Our target is the plasmid maintenance system killer protein. The site in question is a largely helical surface bordered by loops, where charged and polar side chains mingle with hydrophobic ones.

Here is the target: MIQSFADKDVEALFREGKRARRFAAIANVAERKLAQINSARTLADLAAIPGNRFEQLKGGRHGECSIRINDQFRCVFQWHRDGPHDVNIEDYHS

And here is our starting design, a 92-residue minibinder: DDAFVEAIFAALERLAATPVARAEDPAGEEALHVIAFGVNLLLFWIRRARAWGETEKAQRWIARVQGILDHLDPERARPRELNRSLERVIAQ

Here is the predicted structure of the unmutated complex.
């Protein structure tokens, strides 16, 4: 289960379905991706879904994982023994 | 939109009904992992429906999750954990 969020709008989207203006266009997909992160027991569960384009980030982001929302946005999180931490949604193109 | 949730229900209802879901070999363990992942997704959407006042829909979905779990051996660790998770959702 998700243990923490790095952004209050992302937390409100997941816990309450509250759609901040900046996420309005992606909210349906973002909610589905957050539900997958919350429900995953292993990283393999997330990697097995082709549309996720699962990645473990490198360099200064080492220890973070990502799954795709669309060409502009992705979910990022740290995978700890007790579950996902610091769950966020970020713009990773332009 | 409920079409996404209905697709998950259909897939898990089919998988749970097959004999492989009760096998104690690697294929059976994989089937239980898939069912566990899917049921946890369904429980998320049940909580969301209840929170938005969609009580009849939430109750129908709860009954369908129970139907999926009824195919599984409740003495095994994963089915037992899933039954406890469903009970927590019902109690909320």
């Amino acid at each position: 289960m998700i243990q923490s969020f790095a952004d209050k709008d992302v937390e409100a989207l997941f816990r309450e379905g509250k759609r901040a203006r900046r996420f309005a266009a992606i909210a349906n997909v973002a909610e589905r991706k957050l539900a997958q992160i919350n429900s995953a027991r292993t990283l393999a569960d997330l990697a097995a879904i082709p549309g996720n384009r699962f990645e473990q980030l490198k360099g200064g982001r080492h220890g973070e994982c990502s799954i795709r929302i669309n060409d502009q946005f992705r979910c990022v999180f740290q995978w700890h023994r007790d579950g996902p931490h610091d769950v966020n949604i970020e713009d990773y193109h332009s | 939109d409920d079409a996404f949730v209905e697709a998950i229900f259909a897939a898990l209802e089919r998988l749970a009904a097959t004999p492989v879901a009760r096998a104690e070999d690697p294929a059976g363990e994989e089937a239980l992992h898939v069912i566990a992942f899917g049921v946890n997704l369904l429980l998320f959407w049940i909580r969301r429906a209840r929170a938005w006042g969609e009580t009849e829909k939430a109750q129908r979905w709860i009954a369908r999750v129970q139907g999926i779990l009824d195919h599984l051996d409740p003495e095994r660790a994963r089915p037992r954990e899933l039954n406890r998770s469903l009970e927590r959702v019902i109690a909320q």

All the structures and binding effects that follow are computed predictions, not measurements. Each round modifies the best design so far and is judged against it.

We begin with the substitution p.Phe4Tyr, in the binder's first helix. The starting design has no reliable docked position, so we cannot say what Phe4 touches. In silico, the change should raise affinity for the target, and we keep it. Tyr4 rests against target Arg32. Its hydroxyl may suit these polar surroundings, though that contact alone does not explain the gain.

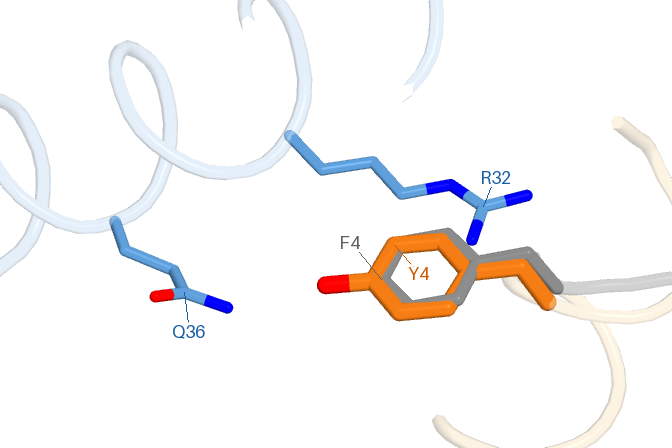
Here is p.Phe4Tyr near target Arg32 and Gln36, with the old side chain gray, the new one orange and target residues blue. Each close-up shows one of several predicted models, with close polar atoms joined by dashes; some don't hold up in repeat predictions, and the text doesn't count them.

Round two, p.Leu41Phe, takes us to the second helix. Leu41 lies against target Ala35, Gln36 and Ser39, with a backbone hydrogen bond to that serine. What the substitution produces is far weaker predicted binding, so leucine stays. The binder no longer docks convincingly, perhaps because a rigid ring needs more room than this spot offers.

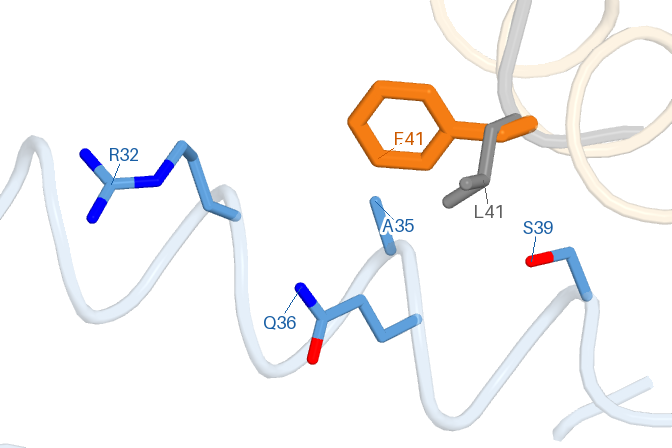
We see p.Leu41Phe with target Arg32, Ala35, Gln36 and Ser39.

Round three pairs p.Trp45Tyr with p.Arg48Asn, farther along that helix. Trp45 leans on target Glu31 and Arg32, while Arg48 forms a salt bridge with Glu31 and hydrogen-bonds to the target backbone at Leu13 and Phe14. For this binder, the pair is predicted to hinder binding severely, and we drop both. No dependable pose emerges. Losing the salt bridge could matter, but we cannot separate the two effects.

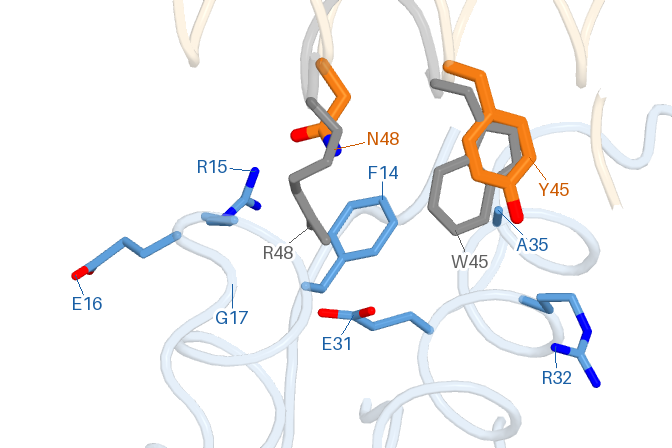
Both p.Trp45Tyr and p.Arg48Asn appear among target residues including Phe14, Glu31 and Arg32.

In round four, p.Tyr4Trp replaces the ring resting on target Arg32. This variant is expected to lose a great deal of affinity, so we retain tyrosine. Its placement on the target becomes uncertain, suggesting that an aromatic ring is not enough and the larger indole fits poorly.

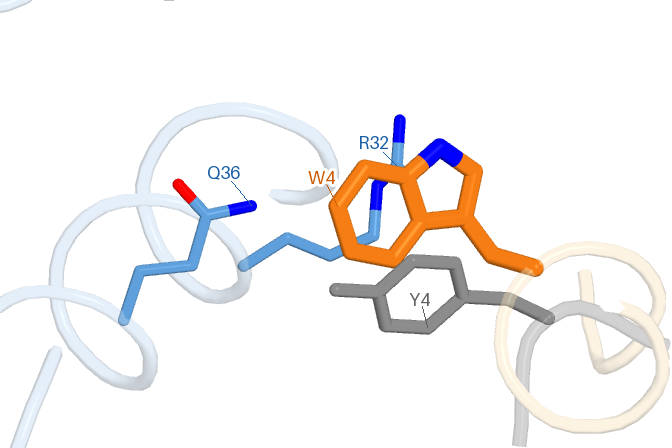
This is p.Tyr4Trp beside target Arg32 and Gln36.

Round five, p.Trp45Glu, puts an acid in place of the tryptophan lying against target Glu31 and Arg32. The result is a large predicted affinity gain, and we carry it forward. Curiously, Glu45 only grazes Arg32. Elsewhere, binder Asp1 gains a backbone hydrogen bond to target Arg32, Tyr4 hydrogen-bonds to target Gln36, and Phe44 meets target Glu31. Binder Asn40 and Leu41 stop packing against target Ser39, and Arg48 loses its bond to the target's Phe14 backbone. Removing the bulky ring probably lets the interface resettle, and a negative charge may suit the nearby arginine.

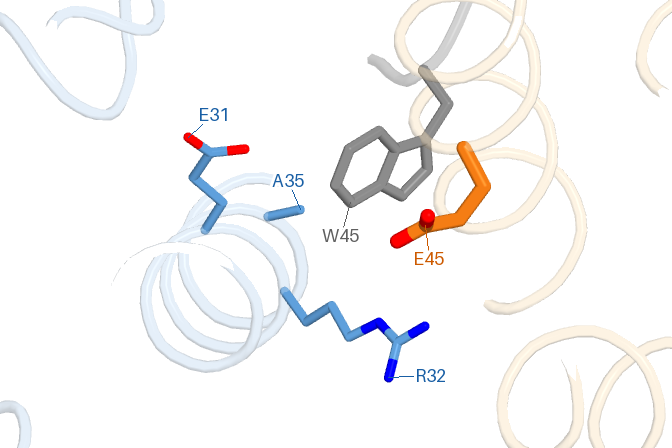
Target Glu31, Arg32 and Ala35 accompany p.Trp45Glu.

Round six is p.Phe37Glu, also in the second helix, where the ring covers target Ser39, Ala40, Asp45 and Ile49. The thing to know about this substitution is that it greatly weakens the modelled interaction, so it is set aside. We get no trustworthy pose, plausibly because glutamate gives up hydrophobic packing and brings a like charge toward target Asp45.

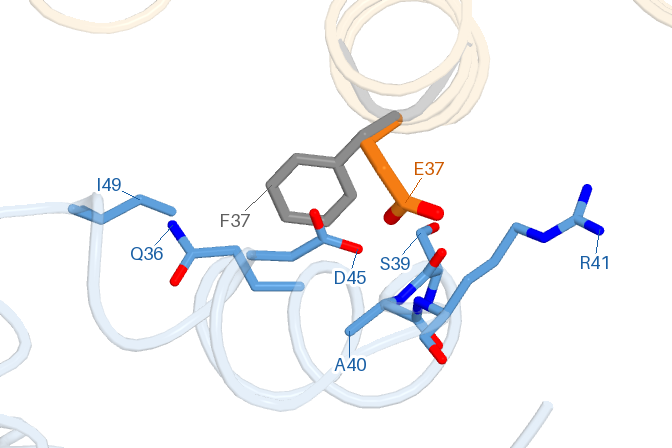
The p.Phe37Glu variant is laid onto the earlier design's pose, near target Ser39, Ala40, Asp45 and Ile49.

Round seven, p.His33Gln, moves one helical turn back. His33 contacts target Arg41 and Asp45, hydrogen-bonding to the latter. In silico, glutamine should lower affinity, and histidine remains. Gln33 still touches Arg41 and makes a backbone hydrogen bond with it, but that apparently cannot compensate for letting go of Asp45.

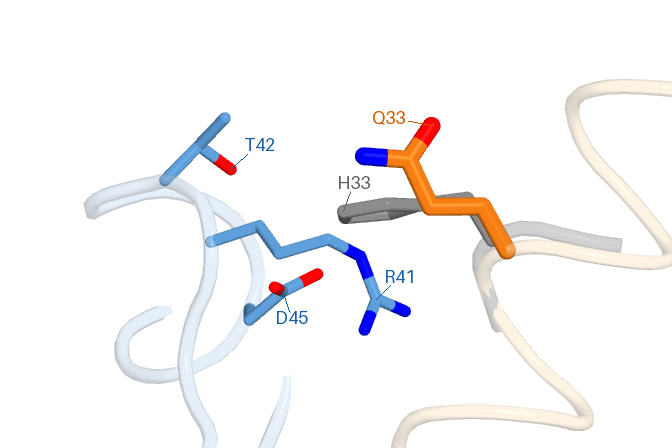
We see p.His33Gln with target Arg41, Thr42 and Asp45.

Round eight tries p.Phe37Gln, replacing the ring over target Ser39, Ala40, Asp45 and Ile49 with a neutral amide. What this produces, by prediction, is much weaker binding, and we discard it. Again the binder finds no clear position. Since glutamine is uncharged, the missing hydrophobic ring looks like the problem common to both replacements.

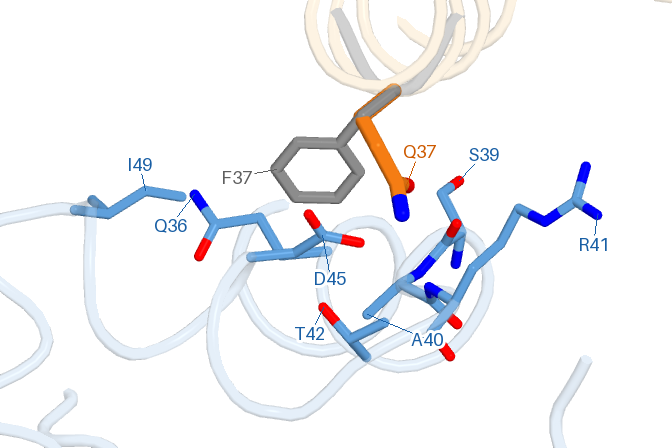
The p.Phe37Gln variant is overlaid on the earlier design's pose, near target Ser39, Ala40, Asp45 and Ile49.

Round nine is p.Ala51Arg, late in the second helix, where alanine makes no lasting contact with the target. For this binder, arginine is predicted to help binding, and it joins the best design so far. Arg51 reaches the target's Glu16 and Gly17. Its length probably extends the interface, and its charge may complement the glutamate.

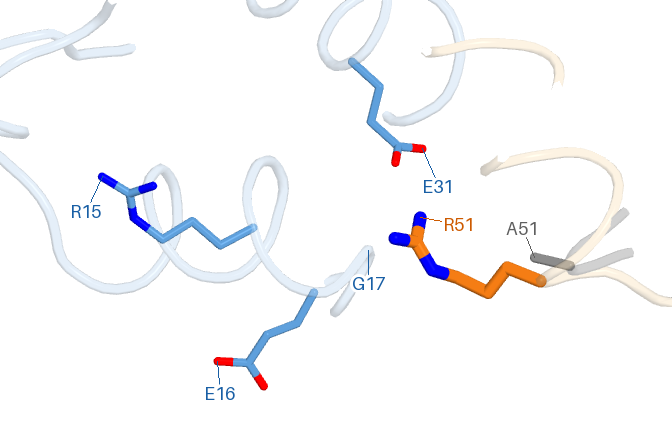
Here p.Ala51Arg appears with target Arg15, Glu16, Gly17 and Glu31.

In round ten, p.His33Phe replaces the histidine that touches target Arg41 and hydrogen-bonds to target Asp45. The variant is expected to lose affinity sharply, so we leave it behind. Phe33 touches both residues, but its ring cannot supply the hydrogen bond. Together with the glutamine result, this suggests that the bond to Asp45 matters.

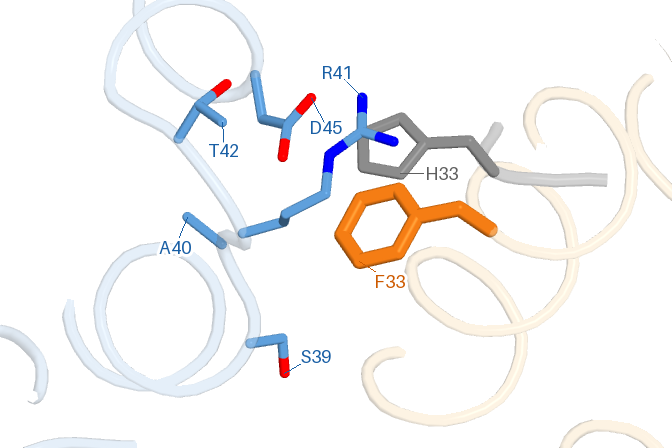
This view shows p.His33Phe near target Arg41, Thr42 and Asp45.

Round eleven is p.Arg48Tyr. By now, binder Arg48 hydrogen-bonds to target Asn28 and lies against Glu31 in a salt bridge, while sitting near the target's like-charged Arg19 and Arg32. The substitution gives a predicted affinity loss, and arginine stays. Tyr48 hydrogen-bonds to target Arg19, Asn28 and Glu31, and binder Glu45 gains a salt bridge to target Arg32. However, binder Leu41 and Phe44 lose their packing against target Ala35 and Phe14, respectively. The new bonds seemingly cannot repay those losses and the missing charge pair with Glu31.

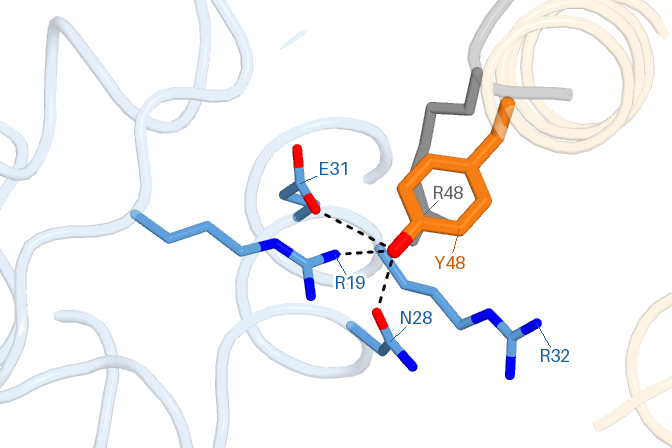
Target Arg19, Asn28, Glu31 and Arg32 accompany p.Arg48Tyr.

Round twelve, p.Glu45Tyr, changes a residue that just brushes target Arg32. The thing to know is that it markedly weakens the computed interaction, so we keep glutamate. Tyr45 makes similarly faint contact. Binder Leu41 regains target Ser39, but Asp1 loses its bond to target Arg32, and Arg48 loses its bond to target Asn28 and its packing against Glu31. As with tryptophan, a large neutral ring here may shift the binder unfavorably.

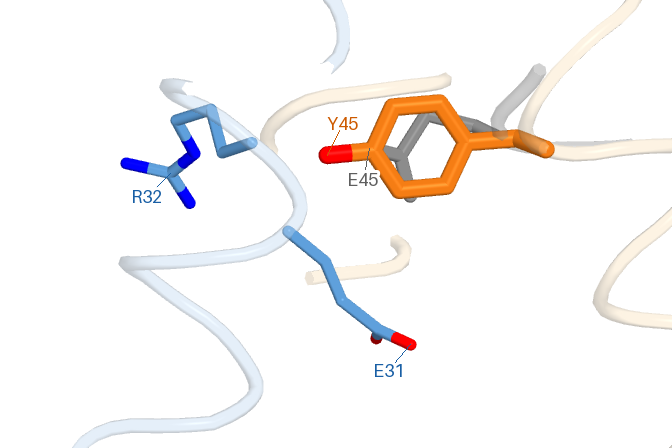
This is p.Glu45Tyr beside target Glu31 and Arg32.

Round thirteen combines p.Val5Pro and p.Phe44Tyr. Val5, in the first helix, has no consistent target contact, while Phe44, in the second, sits against target Phe14, Glu31 and Ala35. In silico, the pair should raise affinity, and both go forward. Pro5 skims target Arg32. Tyr44 preserves the ring's packing and adds hydrogen bonds to target Glu31 and the Phe14 backbone, while binder Glu45 forms a salt bridge with Arg32. The hydroxyl is a tempting explanation, but neither substitution is tested alone.

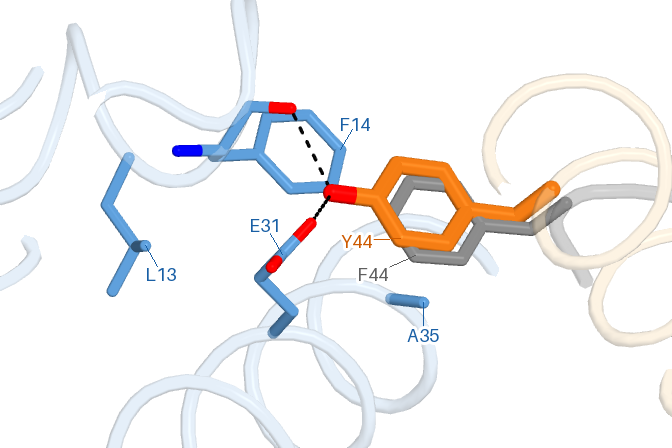
We see p.Phe44Tyr with target Leu13, Phe14, Glu31 and Ala35.

Round fourteen repeats p.Phe37Glu on this updated design, where the ring touches target Gln36 as well as Ser39, Ala40, Asp45 and Ile49. What it produces is, again, far weaker predicted binding, and phenylalanine stays. With no credible docking, it seems the contacts gained elsewhere cannot replace this ring.

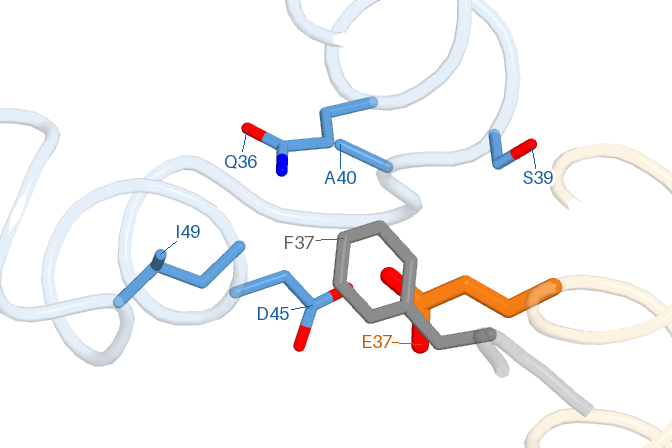
Here p.Phe37Glu appears with target Gln36, Ser39, Ala40, Asp45 and Ile49.

Round fifteen brings p.Ala3Asp with p.Tyr44His. Ala3, in the first helix, has no regular target partner, whereas Tyr44 lies against target Phe14, Glu31 and Ala35, hydrogen-bonding to Glu31 and the Phe14 backbone. For this binder, the combination is predicted to hinder binding, and neither is kept. Asp3 finds no steady partner either. His44 still meets Phe14 and Ala35, but loses the hydrogen bonds and the Glu31 packing. Its shorter reach may be responsible, though the aspartate could contribute.

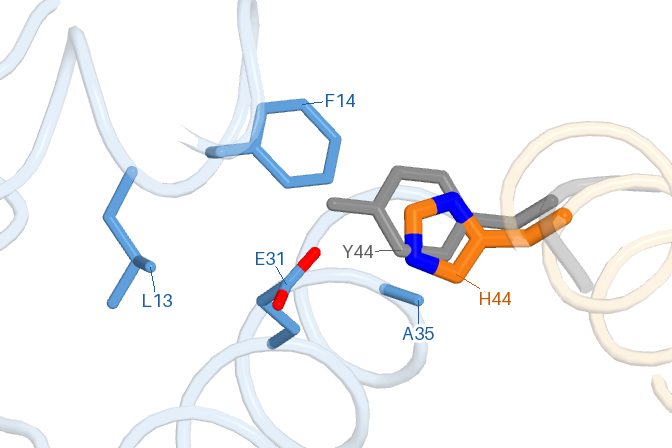
This view shows p.Tyr44His with target Leu13, Phe14, Glu31 and Ala35.

Round sixteen joins p.His33Tyr and p.Phe37Arg. The histidine touches target Arg41 and bonds to Asp45, and the phenylalanine covers the target patch around Ala40 and Ile49. The variant is expected to lose much of its affinity, so we drop it. It has no well-defined pose. Both positions have been sensitive individually, and either change could be at fault.

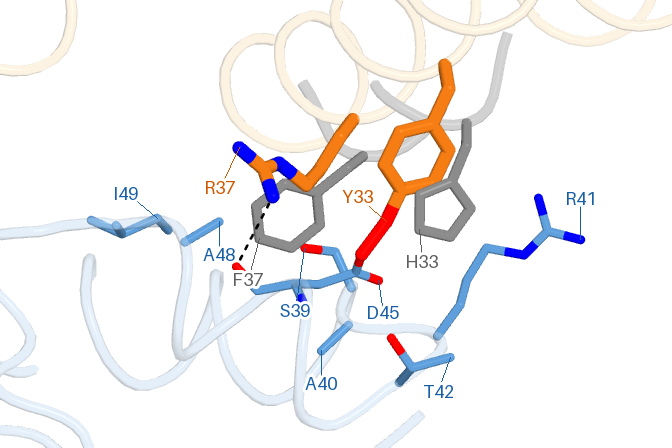
Both p.His33Tyr and p.Phe37Arg appear near target Ala40, Arg41, Asp45 and Ile49.

In round seventeen, p.Arg51Ala trims the arginine that contacts target Glu16 and Gly17 and now forms a salt bridge with target Glu31. We get a predicted affinity loss, and retain arginine. Ala51 makes no sustained contact, and Glu31 also loses its hydrogen bond from binder Tyr44 and its packing with binder Arg48. Arg51 may therefore help hold its neighbors in place.

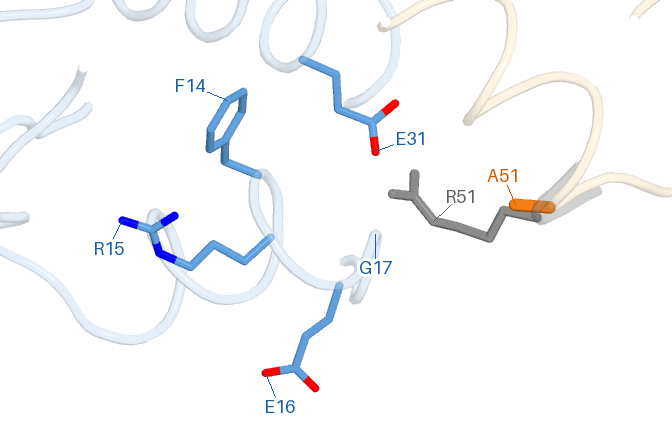
We see p.Arg51Ala near target Glu16, Gly17 and Glu31.

Round eighteen pairs p.Tyr4Gln with p.Asn40His. Tyr4 rests on target Arg32 and hydrogen-bonds to Gln36, while Asn40, in the second helix, scarcely reaches target Ser39. The thing to know about this pair is that it greatly weakens the predicted interaction, so neither stays. His40 remains marginal, and Gln4 only grazes Arg32, without the Gln36 bond. Losing tyrosine is the more visible change, but we cannot exclude a cost from histidine.

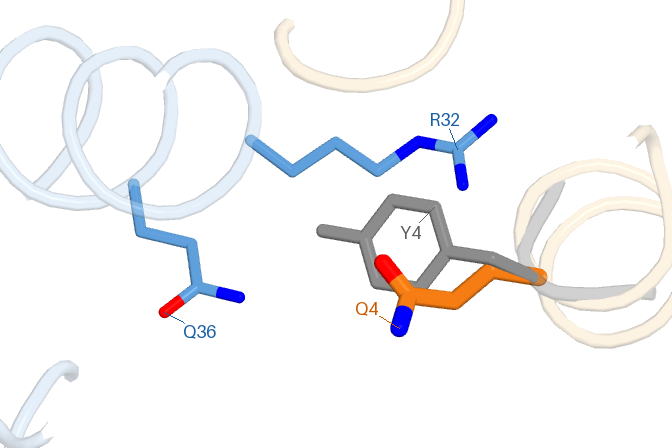
This is p.Tyr4Gln beside target Arg32 and Gln36.

The best design overall, then, comes from round thirteen. It carries p.Phe4Tyr, p.Val5Pro, p.Phe44Tyr, p.Trp45Glu and p.Ala51Arg, has a confidently modelled interface, and is predicted to bind far better than the start.

Here is its sequence: DDAYPEAIFAALERLAATPVARAEDPAGEEALHVIAFGVNLLLYEIRRARRWGETEKAQRWIARVQGILDHLDPERARPRELNRSLERVIAQ

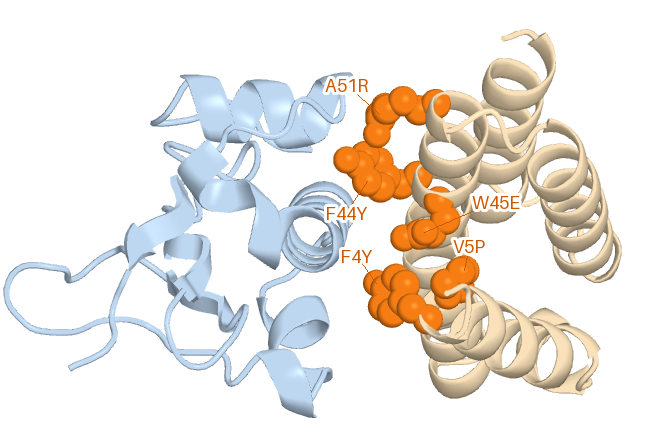
The whole final complex shows the target pale blue and the binder pale orange, with side chains that differ from the start as orange spheres.

So what does this target want? The predictions favor an interface carried mainly by the binder's second helix. At one end, they favor histidine at 33 bonding to target Asp45, phenylalanine at 37 covering target Ala40 and Ile49, and leucine at 41 against target Ala35 and Gln36. Farther along, they favor arginines at 48 and 51 pairing with target Glu31, and glutamate at 45 beside target Arg32. Tyrosine at 44 both packs and hydrogen-bonds, although its benefit is seen only alongside proline at 5. From the first helix, tyrosine at 4 engages target Arg32 and Gln36. Binder Trp52 and Arg78 also touch target Arg19 and Arg41, respectively, but remain untested.

The predictions disfavor polar replacements at binder position 37, bulky rings at 41 or 45, tryptophan at 4, and giving up the side-chain hydrogen bond at 33. And at 48, they favor keeping the charge pair with target Glu31 over trading it for new hydrogen bonds.